# Tuning a minibinder against ribosomal RNA small subunit methyltransferase E

The target was ribosomal RNA small subunit methyltransferase E.

Target sequence: MPRFFVSIDAIKSDKIILTGENMHHLANVLRCRTGENVTVSDSSGFDYDCLIESIAKTDVTLKILDKKKSQGEPLVKISLFQGLPKGDKFSLIVEKCVEAGVYDITPVNMARCVLKISKKDFEKKKERYNKISLSAAKQSGRGIVPLVNNLIDFSEFKNLVNDYDLVLFPYEEEKSHTLKSALKDFKGEKIAIIIGPEGGFSKEESEEIKNCGIQSVTLGNRILRTETAGLASIFNILYELEL

Starting binder sequence: DEEEEEDDDEEEEESQQELQEFFKELRELLERMREKSKNGNPERARRFRERLERLFERVDEEEEEFRKEIRES

Here is the predicted structure of the unmutated complex.
Amino acid sequence: MPRFFVSIDAIKSDKIILTGENMHHLANVLRCRTGENVTVSDSSGFDYDCLIESIAKTDVTLKILDKKKSQGEPLVKISLFQGLPKGDKFSLIVEKCVEAGVYDITPVNMARCVLKISKKDFEKKKERYNKISLSAAKQSGRGIVPLVNNLIDFSEFKNLVNDYDLVLFPYEEEKSHTLKSALKDFKGEKIAIIIGPEGGFSKEESEEIKNCGIQSVTLGNRILRTETAGLASIFNILYELEL
Amino acid sequence: DEEEEEDDDEEEEESQQELQEFFKELRELLERMREKSKNGNPERARRFRERLERLFERVDEEEEEFRKEIRES
């Protein structure tokens, strides 16, 4: 069943009006017809089972048949802070982490990033990453579209740590403090994960993270590529908290 | 320049190899997570396993599409 995301102002009594990209996708890409069913999420916790009532040149009218709470969202909000990788790996990270249940993704400039990009230049690419997130959210049945935030510098990450109930630092030199141990008595709502680029964290960066009171964790004995480490962290967190 | 074309071909081959290695590492991760989930309570693990199996299906589809593109190029 096709899935669309709308803002609250598109929902009017017993109808939802699709315009722009949603209309184009429904009518021209999926080639849906009047009388077919679609699912619409308001991105705020509710899903609407809808009937396509009319398809016009400028809009599509959906009739709301039922309203339900969105299913399948993780109980915790996991924010991924990802050191920018080289090449097109960030697109892979966005796509797969959205499918795994990430809440949002923030790219971070770090000392060992090969790709050096300004916040202004990243802003020009941000729409593309958010389109990847949208597509992955539709394909995986998410109840939200995870936001890909603006690029931040590593120093700005330190200012954000107090916004989270737990911050996890998967670090290859950590051999004993497990993710399970770090989550043992966790009762919060918001978890952050910080992942380095291909070259890892600089000594100064790892010391600064630890000076924020953040204890490093191991993800196990296997050395993971940067594009996989965030995903592995998300799955292990959800495993510990949901199983 | 012939050397520049050769460098571009080598870079494309390296990018294809890196993507193949990513799919391999991702599949190994998913397989490990699938094994770990067998030890949990089935009802509590249902949401996790559904998410995991959906991602397996996506990886299978993407890897197959990637293989087709290589054969046709």
């Amino acid at each position: 069943m096709p899935r669309f995301f709308v803002s609250i102002d598109a929902i009017k009594s017993d109808k939802i009006i699709l315009t722009g990209e949603n209309m184009h996708h429904l009518a021209n890409v999926l080639r849906c017809r009047t009388g077919e069913n679609v699912t619409v999420s308001d991105s705020s916790g509710f899903d609407y089972d809808c009937l396509i009532e009319s398809i016009a040149k400028t809009d599509v009218t959906l009739k709301i048949l039922d309203k339900k709470k969105s299913q399948g969202e993780p109980l915790v909000k996991i924010s991924l802070f990802q050191g920018l990788p080289k090449g097109d790996k960030f697109s892979l990270i966005v796509e797969k982490c959205v499918e795994a249940g990430v809440y949002d993704i923030t790219p971070v400039n770090m000392a060992r990033c090969v790709l050096k990009i300004s916040k202004k230049d990243f802003e020009k690419k941000k729409e593309r990453y958010n389109k990847i997130s949208l597509s992955a959210a539709k394909q995986s049945g998410r109840g939200i579209v995870p936001l890909v935030n603006n690029l931040i510098d590593f120093s700005e990450f330190k200012n954000l740590v107090n916004d989270y109930d737990l911050v996890l630092f998967p670090y290859e030199e950590e051999k004993s403090h497990t993710l399970k141990s770090a989550l043992k008595d966790f009762k919060g709502e918001k978890i952050a994960i910080i992942i380095g680029p291909e070259g890892g964290f600089s000594k100064e960066e790892s010391e600064e993270i630890k000076n924020c009171g953040i204890q490093s964790v191991t993800l196990g004995n296997r050395i993971l590529r940067t594009e996989t480490a965030g995903l592995a962290s998300i799955f292990n967190i959800l495993y510990e908290l949901e199983l | 320049d012939e050397e520049e074309e050769e460098d571009d071909d080598e870079e494309e081959e390296e990018s294809q190899q890196e993507l193949q290695e990513f799919f391999k590492e991702l599949r190994e991760l998913l397989e490990r997570m699938r094994e770990k989930s067998k030890n949990g309570n089935p009802e509590r693990a249902r949401r996790f396993r559904e998410r995991l199996e959906r991602l397996f299906e996506r990886v299978d589809e993407e890897e197959e599409e990637f293989r087709k593109e290589i054969r046709e190029s």

All structures and effects on binding described here were computed, not measured.

## Step 1. Leu29→His

Leu29→His, in the binder's first helix, was predicted to destabilize the complex. Leucine had rested against target Leu231 and Ala232, whereas histidine reached only Ala232, and binder Lys36 lost its hydrogen bond to target Asn236. A polar ring probably suited this nonpolar patch poorly. The starting design remained the parent, the best design so far.

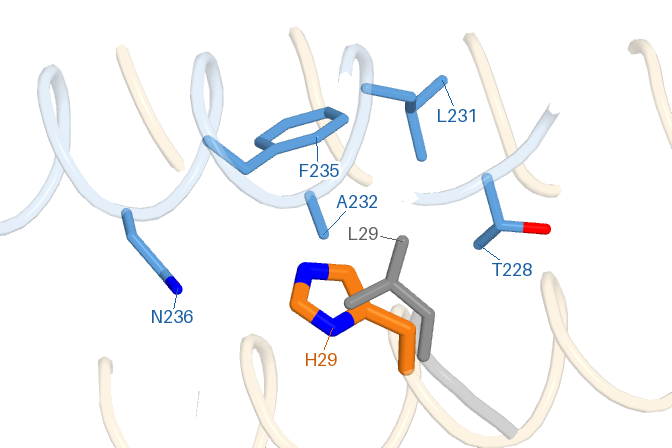
Leu29→His near target Leu231, Ala232 and Asn236, with the old side chain gray, the new one orange and target residues blue. In every panel, a dashed line is a polar contact in that particular model; only those that persist from model to model count as bonds in the text.

## Step 2. Leu55→Lys

With Leu55→Lys in helix 2, the binder was predicted to bind far more weakly. Leucine had lain against target Glu99, so a positive charge might have seemed a good match. The variant could not be placed reliably on the target, however, and was discarded. Partly burying a charge may have cost more than pairing with glutamate could repay.

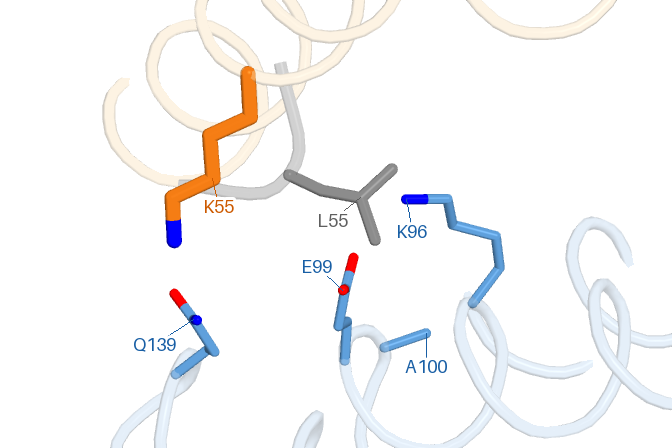
Leu55→Lys, overlaid on the parent's pose, near target Lys96, Glu99 and Ala100.

## Step 3. Leu55→Met

At the same position, Leu55→Met was predicted to stabilize the complex. Methionine kept the contact with target Glu99 and also reached Lys96, Ala100, Leu231 and Phe235. Long and flexible but uncharged, it apparently filled space that branched leucine had left open. This variant became the parent.

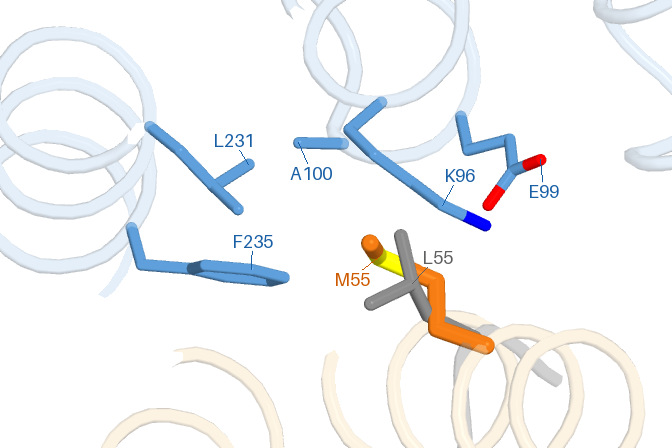
Leu55→Met among target Lys96, Glu99, Ala100, Leu231 and Phe235.

## Step 4. Phe22→Met/Arg54→Ile/Arg58→Ser

The combination Phe22→Met/Arg54→Ile/Arg58→Ser was predicted to be harmful and was dropped. In helix 1, Met22 still touched target Leu92 and Glu227 but no longer Lys96. In helix 2, Ile54 merely leaned on target Ser140, whose backbone had hydrogen-bonded with the arginine. Ser58 traded a salt bridge to target Glu95 and a hydrogen bond to Gln139 for hydrogen bonds to Lys96 and Glu99. Any of these shorter side chains could have been responsible.

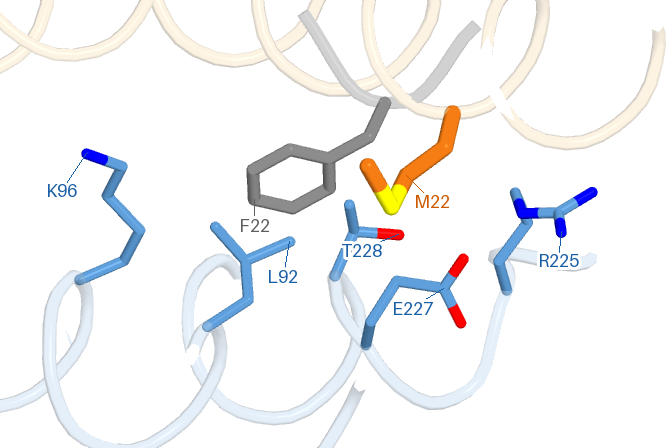
Phe22→Met beside target Leu92, Lys96 and Glu227.

## Step 5. Glu25→Pro

Glu25→Pro was predicted to destabilize the complex severely. The glutamate had contacted target Leu224, Arg225 and Thr228, hydrogen-bonding to Thr228 and the Arg225 backbone. Proline retained only packing against Arg225. Because it lacks the amide hydrogen that a helix needs, it may also have distorted helix 1. The parent kept Glu25.

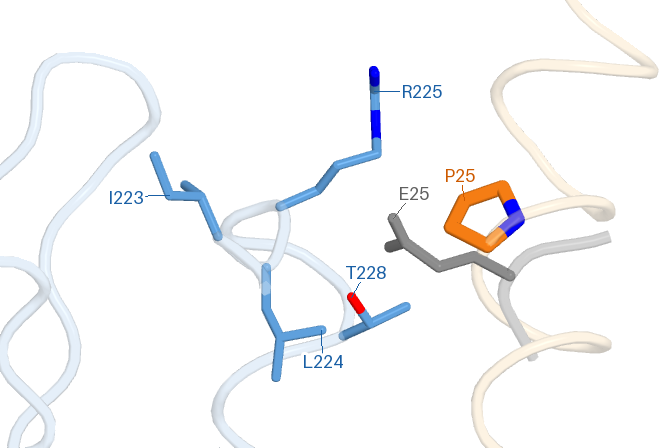
Glu25→Pro next to target Leu224, Arg225 and Thr228.

## Step 6. Leu26→Val/Met33→Phe/Glu62→Gln

The variant carrying Leu26→Val/Met33→Phe/Glu62→Gln was predicted to bind more tightly. In helix 1, position 26 switched its contact from target Lys96 to Leu231, while Phe33 covered the same target residues as methionine had: Phe235, Asn236 and Tyr239. In helix 2, Glu62 had formed a salt bridge with target Lys96 but sat close to the like charges of Glu95 and Glu99. Neutral Gln62 hydrogen-bonded to both Glu95 and Lys96.

Relief of repulsion was a plausible contributor, though no mutation was tested alone. All three joined Met55 in the new parent.

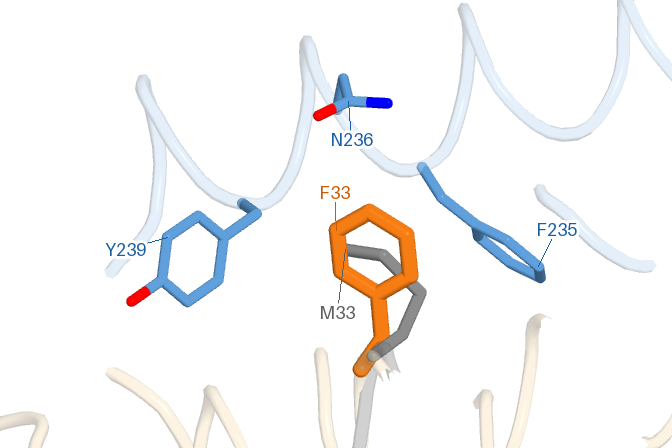
Met33→Phe against target Phe235, Asn236 and Tyr239.

## Step 7. Glu3→Ser/Phe33→Met/Arg44→Lys

Together, Glu3→Ser/Phe33→Met/Arg44→Lys were predicted to be harmless but brought no gain, so the parent stood. Loop position 3 had no lasting contact with the target, and position 44 in helix 2 only grazed it. Met33 again met target Phe235, Asn236 and Tyr239, suggesting that either large nonpolar side chain could serve there.

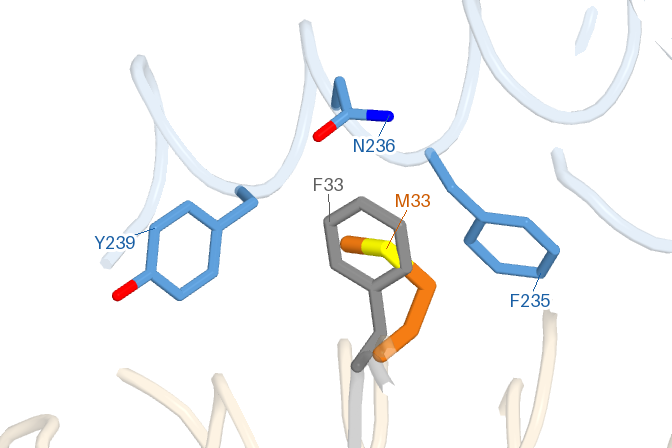
Phe33→Met with target Phe235, Asn236 and Tyr239.

## Step 8. Leu30→Tyr/Phe33→Ser/Ala45→Phe

Leu30→Tyr/Phe33→Ser/Ala45→Phe was predicted to be very harmful and was rejected. In the parent, Leu30 and Phe33 had both pressed on target Phe235, and Ala45 in helix 2 on target Leu243. No dependable binding arrangement emerged for the variant. Serine may have left a gap, or the new rings at positions 30 and 45 may have been too bulky.

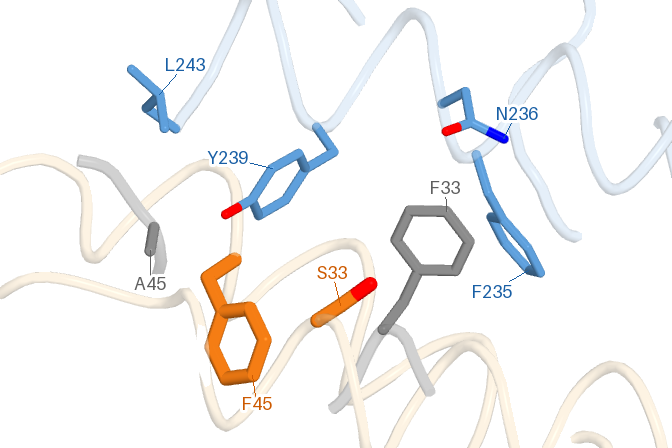
Phe33→Ser/Ala45→Phe, overlaid on the parent's pose, near target Phe235, Tyr239 and Leu243.

## Step 9. Glu21→Val/Lys36→Leu/Gly40→Ile

After Glu21→Val/Lys36→Leu/Gly40→Ile, the binder was predicted to bind about as tightly as before. In helix 1, Val21 replaced a salt bridge to target Arg225 with simple packing, and Leu36 preserved both the packing and the backbone hydrogen bond to target Tyr239. In the loop, where glycine had only brushed the target, Ile40 settled against its Tyr239 and Leu243. Gains and losses may have cancelled, and the mutations were not kept.

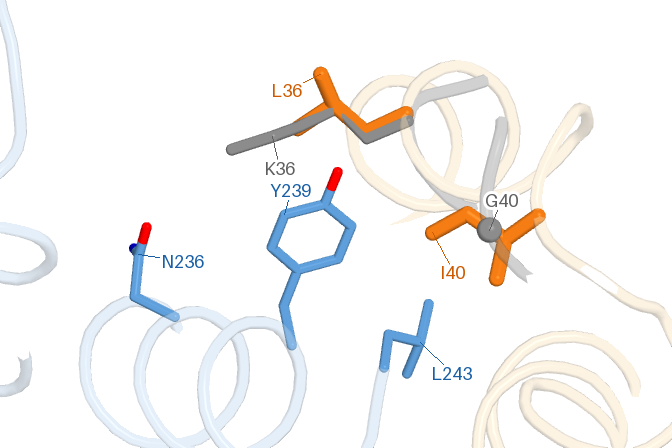
Lys36→Leu/Gly40→Ile beside target Asn236, Tyr239 and Leu243.

## Step 10. Arg27→Ile

Arg27→Ile in helix 1 was predicted to destabilize the complex greatly and was discarded. Neither side chain touched the target consistently, so the contacts did not explain the result. An effect on the binder's own fold was one possibility.

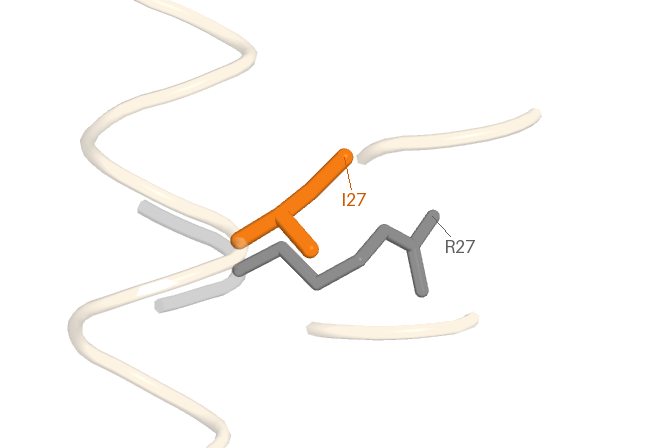
Arg27→Ile, with no target residue near enough to be drawn.

## Step 11. Glu18→Asp/Phe22→Leu/Phe33→Val

With Glu18→Asp/Phe22→Leu/Phe33→Val, all in helix 1, the binder was predicted to bind much more weakly. Leu22 lost phenylalanine's contacts with target Lys96 and Thr228, and Val33 held target Phe235 but fell short of Asn236 and Tyr239. Position 18, formerly just skimming target Lys89, gained a backbone hydrogen bond to Arg225. Shrinking both aromatic residues probably loosened the helix's fit, although individual effects could not be separated. The parent was retained.

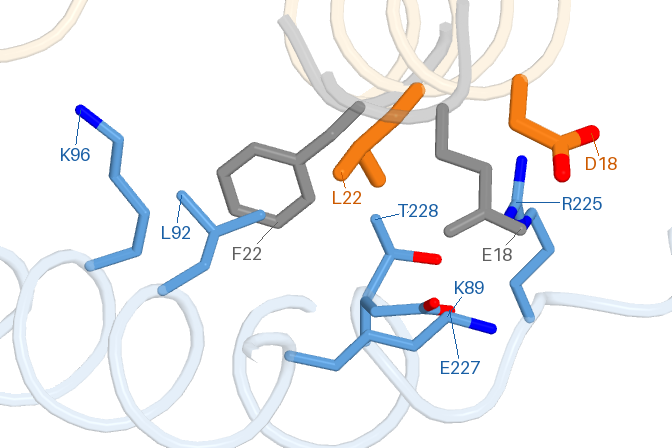
Glu18→Asp/Phe22→Leu near target Lys89, Leu92, Lys96, Arg225 and Glu227.

## Step 12. Glu25→Asp

Glu25→Asp was predicted to be harmless, with no advantage to carry forward. The shorter acid lost the hydrogen bond to target Thr228 and scarcely reached that residue or Arg225. Those contacts therefore seemed dispensable, which pointed to backbone disruption as the likelier problem with proline in step 5.

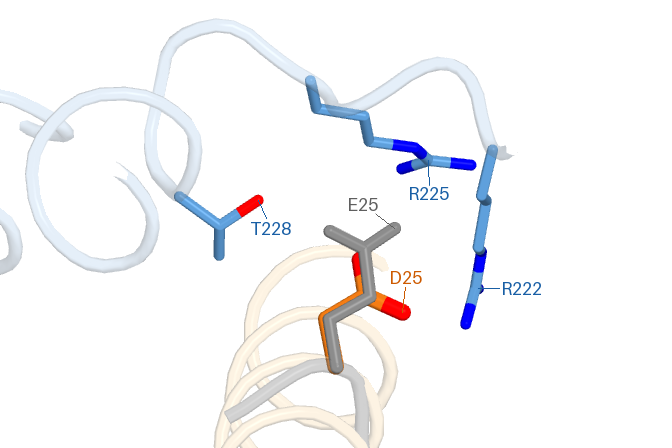
Glu25→Asp near target Arg222, Arg225 and Thr228.

## Step 13. Glu25→Asn/Phe48→His/Arg51→Tyr

The set Glu25→Asn/Phe48→His/Arg51→Tyr was predicted to be strongly harmful and was dropped. Asn25 made only glancing contact, much like the tolerated aspartate. In helix 2, His48 kept target Tyr239 but exchanged Leu238 for Leu243. Tyr51 gave up arginine's salt bridge to target Glu242 and hydrogen bond to the target's Gly72 backbone, instead bonding to the Ala100 backbone and reaching Phe235, Leu238 and Leu243. The extra packing perhaps could not offset a lost charge pair and a more polar residue 48.

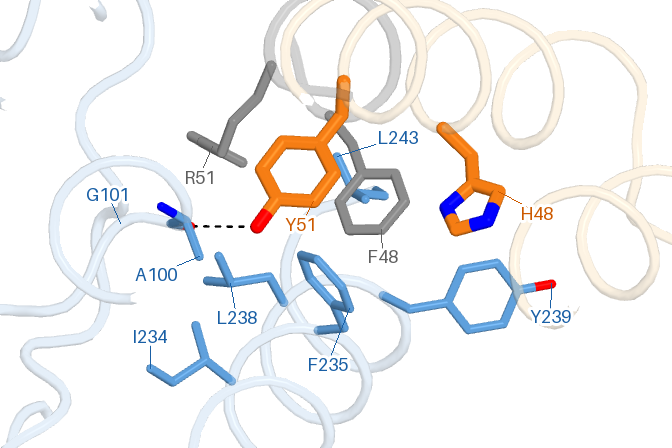
Phe48→His/Arg51→Tyr among target Ala100, Phe235, Leu238, Tyr239 and Leu243.

## Step 14. Ser15→Met

Ser15→Met was predicted neither to stabilize nor to destabilize the complex. This position, early in helix 1, formed no persistent contact with either residue, so the added nonpolar surface presumably had nothing to cover. Serine stayed.

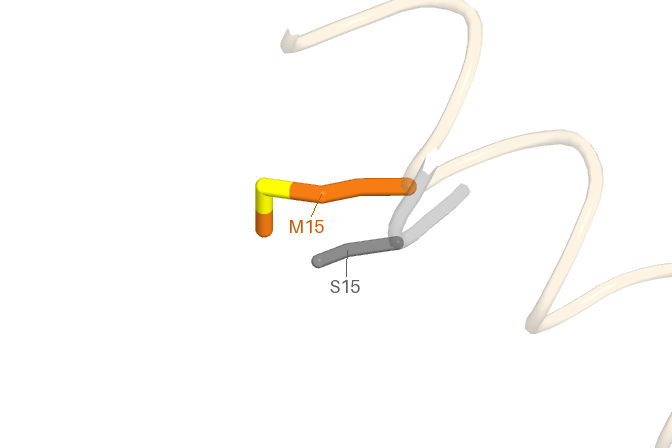
Ser15→Met, with no target residue close enough to show.

## Step 15. Leu29→Pro/Leu30→Phe/Lys36→Arg

The Leu29→Pro/Leu30→Phe/Lys36→Arg variant was predicted to bind far more weakly and was rejected. Leu29 had covered target Leu231, Ala232 and Phe235, Leu30 had touched target Phe235, and Lys36 had engaged target Tyr239. The variant's placement was too uncertain to assign new contacts. Proline within helix 1 was the obvious suspect, but the other mutations may have contributed.

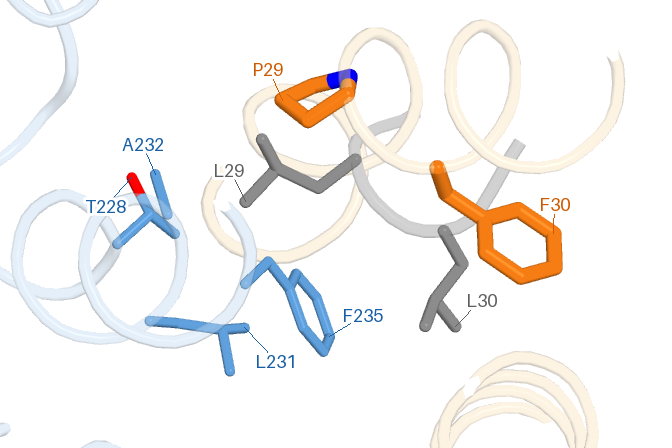
Leu29→Pro/Leu30→Phe, overlaid on the parent's pose, near target Leu231, Ala232 and Phe235.

## Step 16. Arg47→Ile

Arg47→Ile in helix 2 was predicted to leave binding essentially unchanged. Both side chains lay against target Gly72, suggesting that this contact did not need a charge. The parent kept its arginine.

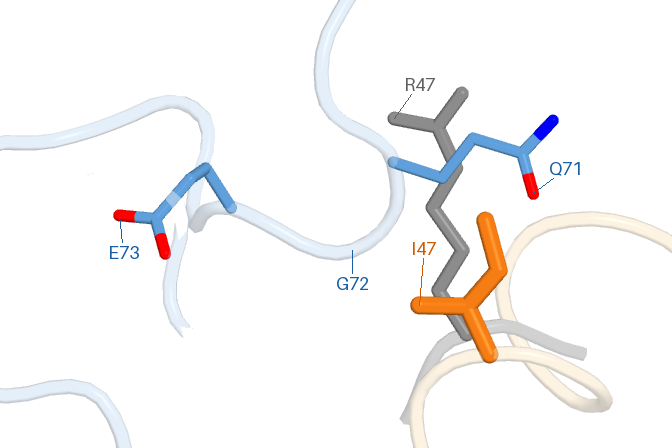
Arg47→Ile beside target Gln71, Gly72 and Glu73.

## What this target wants from a binder

The best design came from step 6. It carried Leu26→Val/Met33→Phe/Leu55→Met/Glu62→Gln and was predicted to bind more tightly than the starting design, with a confidently modelled interface.

Final binder sequence: DEEEEEDDDEEEEESQQELQEFFKEVRELLERFREKSKNGNPERARRFRERLERMFERVDEQEEEFRKEIRES

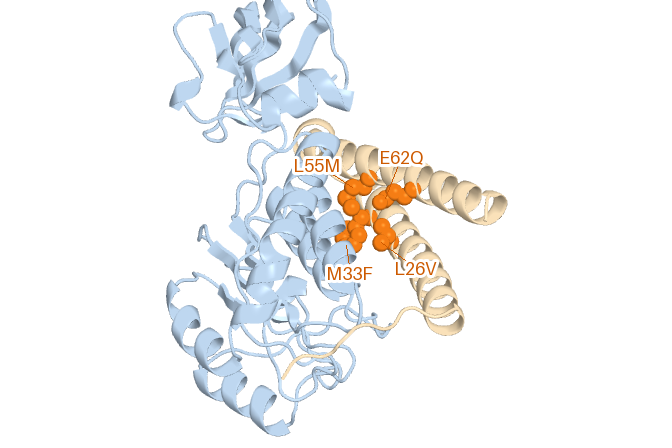
The final complex, with the target pale blue, the binder pale orange and the side chains that differ from the start as orange spheres.

The predictions favored a nonpolar face, built from binder positions 26, 29, 30, 33, 48, 52 and 55, against the target helix bearing Leu231, Phe235 and Tyr239. The clearest preferences were methionine over leucine or lysine at 55, and leucine over histidine at 29. Combined mutations suggested, less firmly, phenylalanine at 22 and 48, and phenylalanine or methionine at 33.

Around this core, the favored design matched the target's charges. Binder Arg51 and Arg58 paired with target Glu242 and Glu95, respectively, and neutral binder Gln62 sat where target acids adjoined Lys96. Binder positions 15 and 47 tolerated nonpolar replacements, and 25 tolerated a shorter acid.

The predictions argued against proline within helix 1, lysine at 55, and isoleucine at 27, despite that position's lack of steady contact. They also disfavored the combinations that shrank the aromatic side chains at 22 or 48, or put a small residue at 33 or a bulky ring at 30.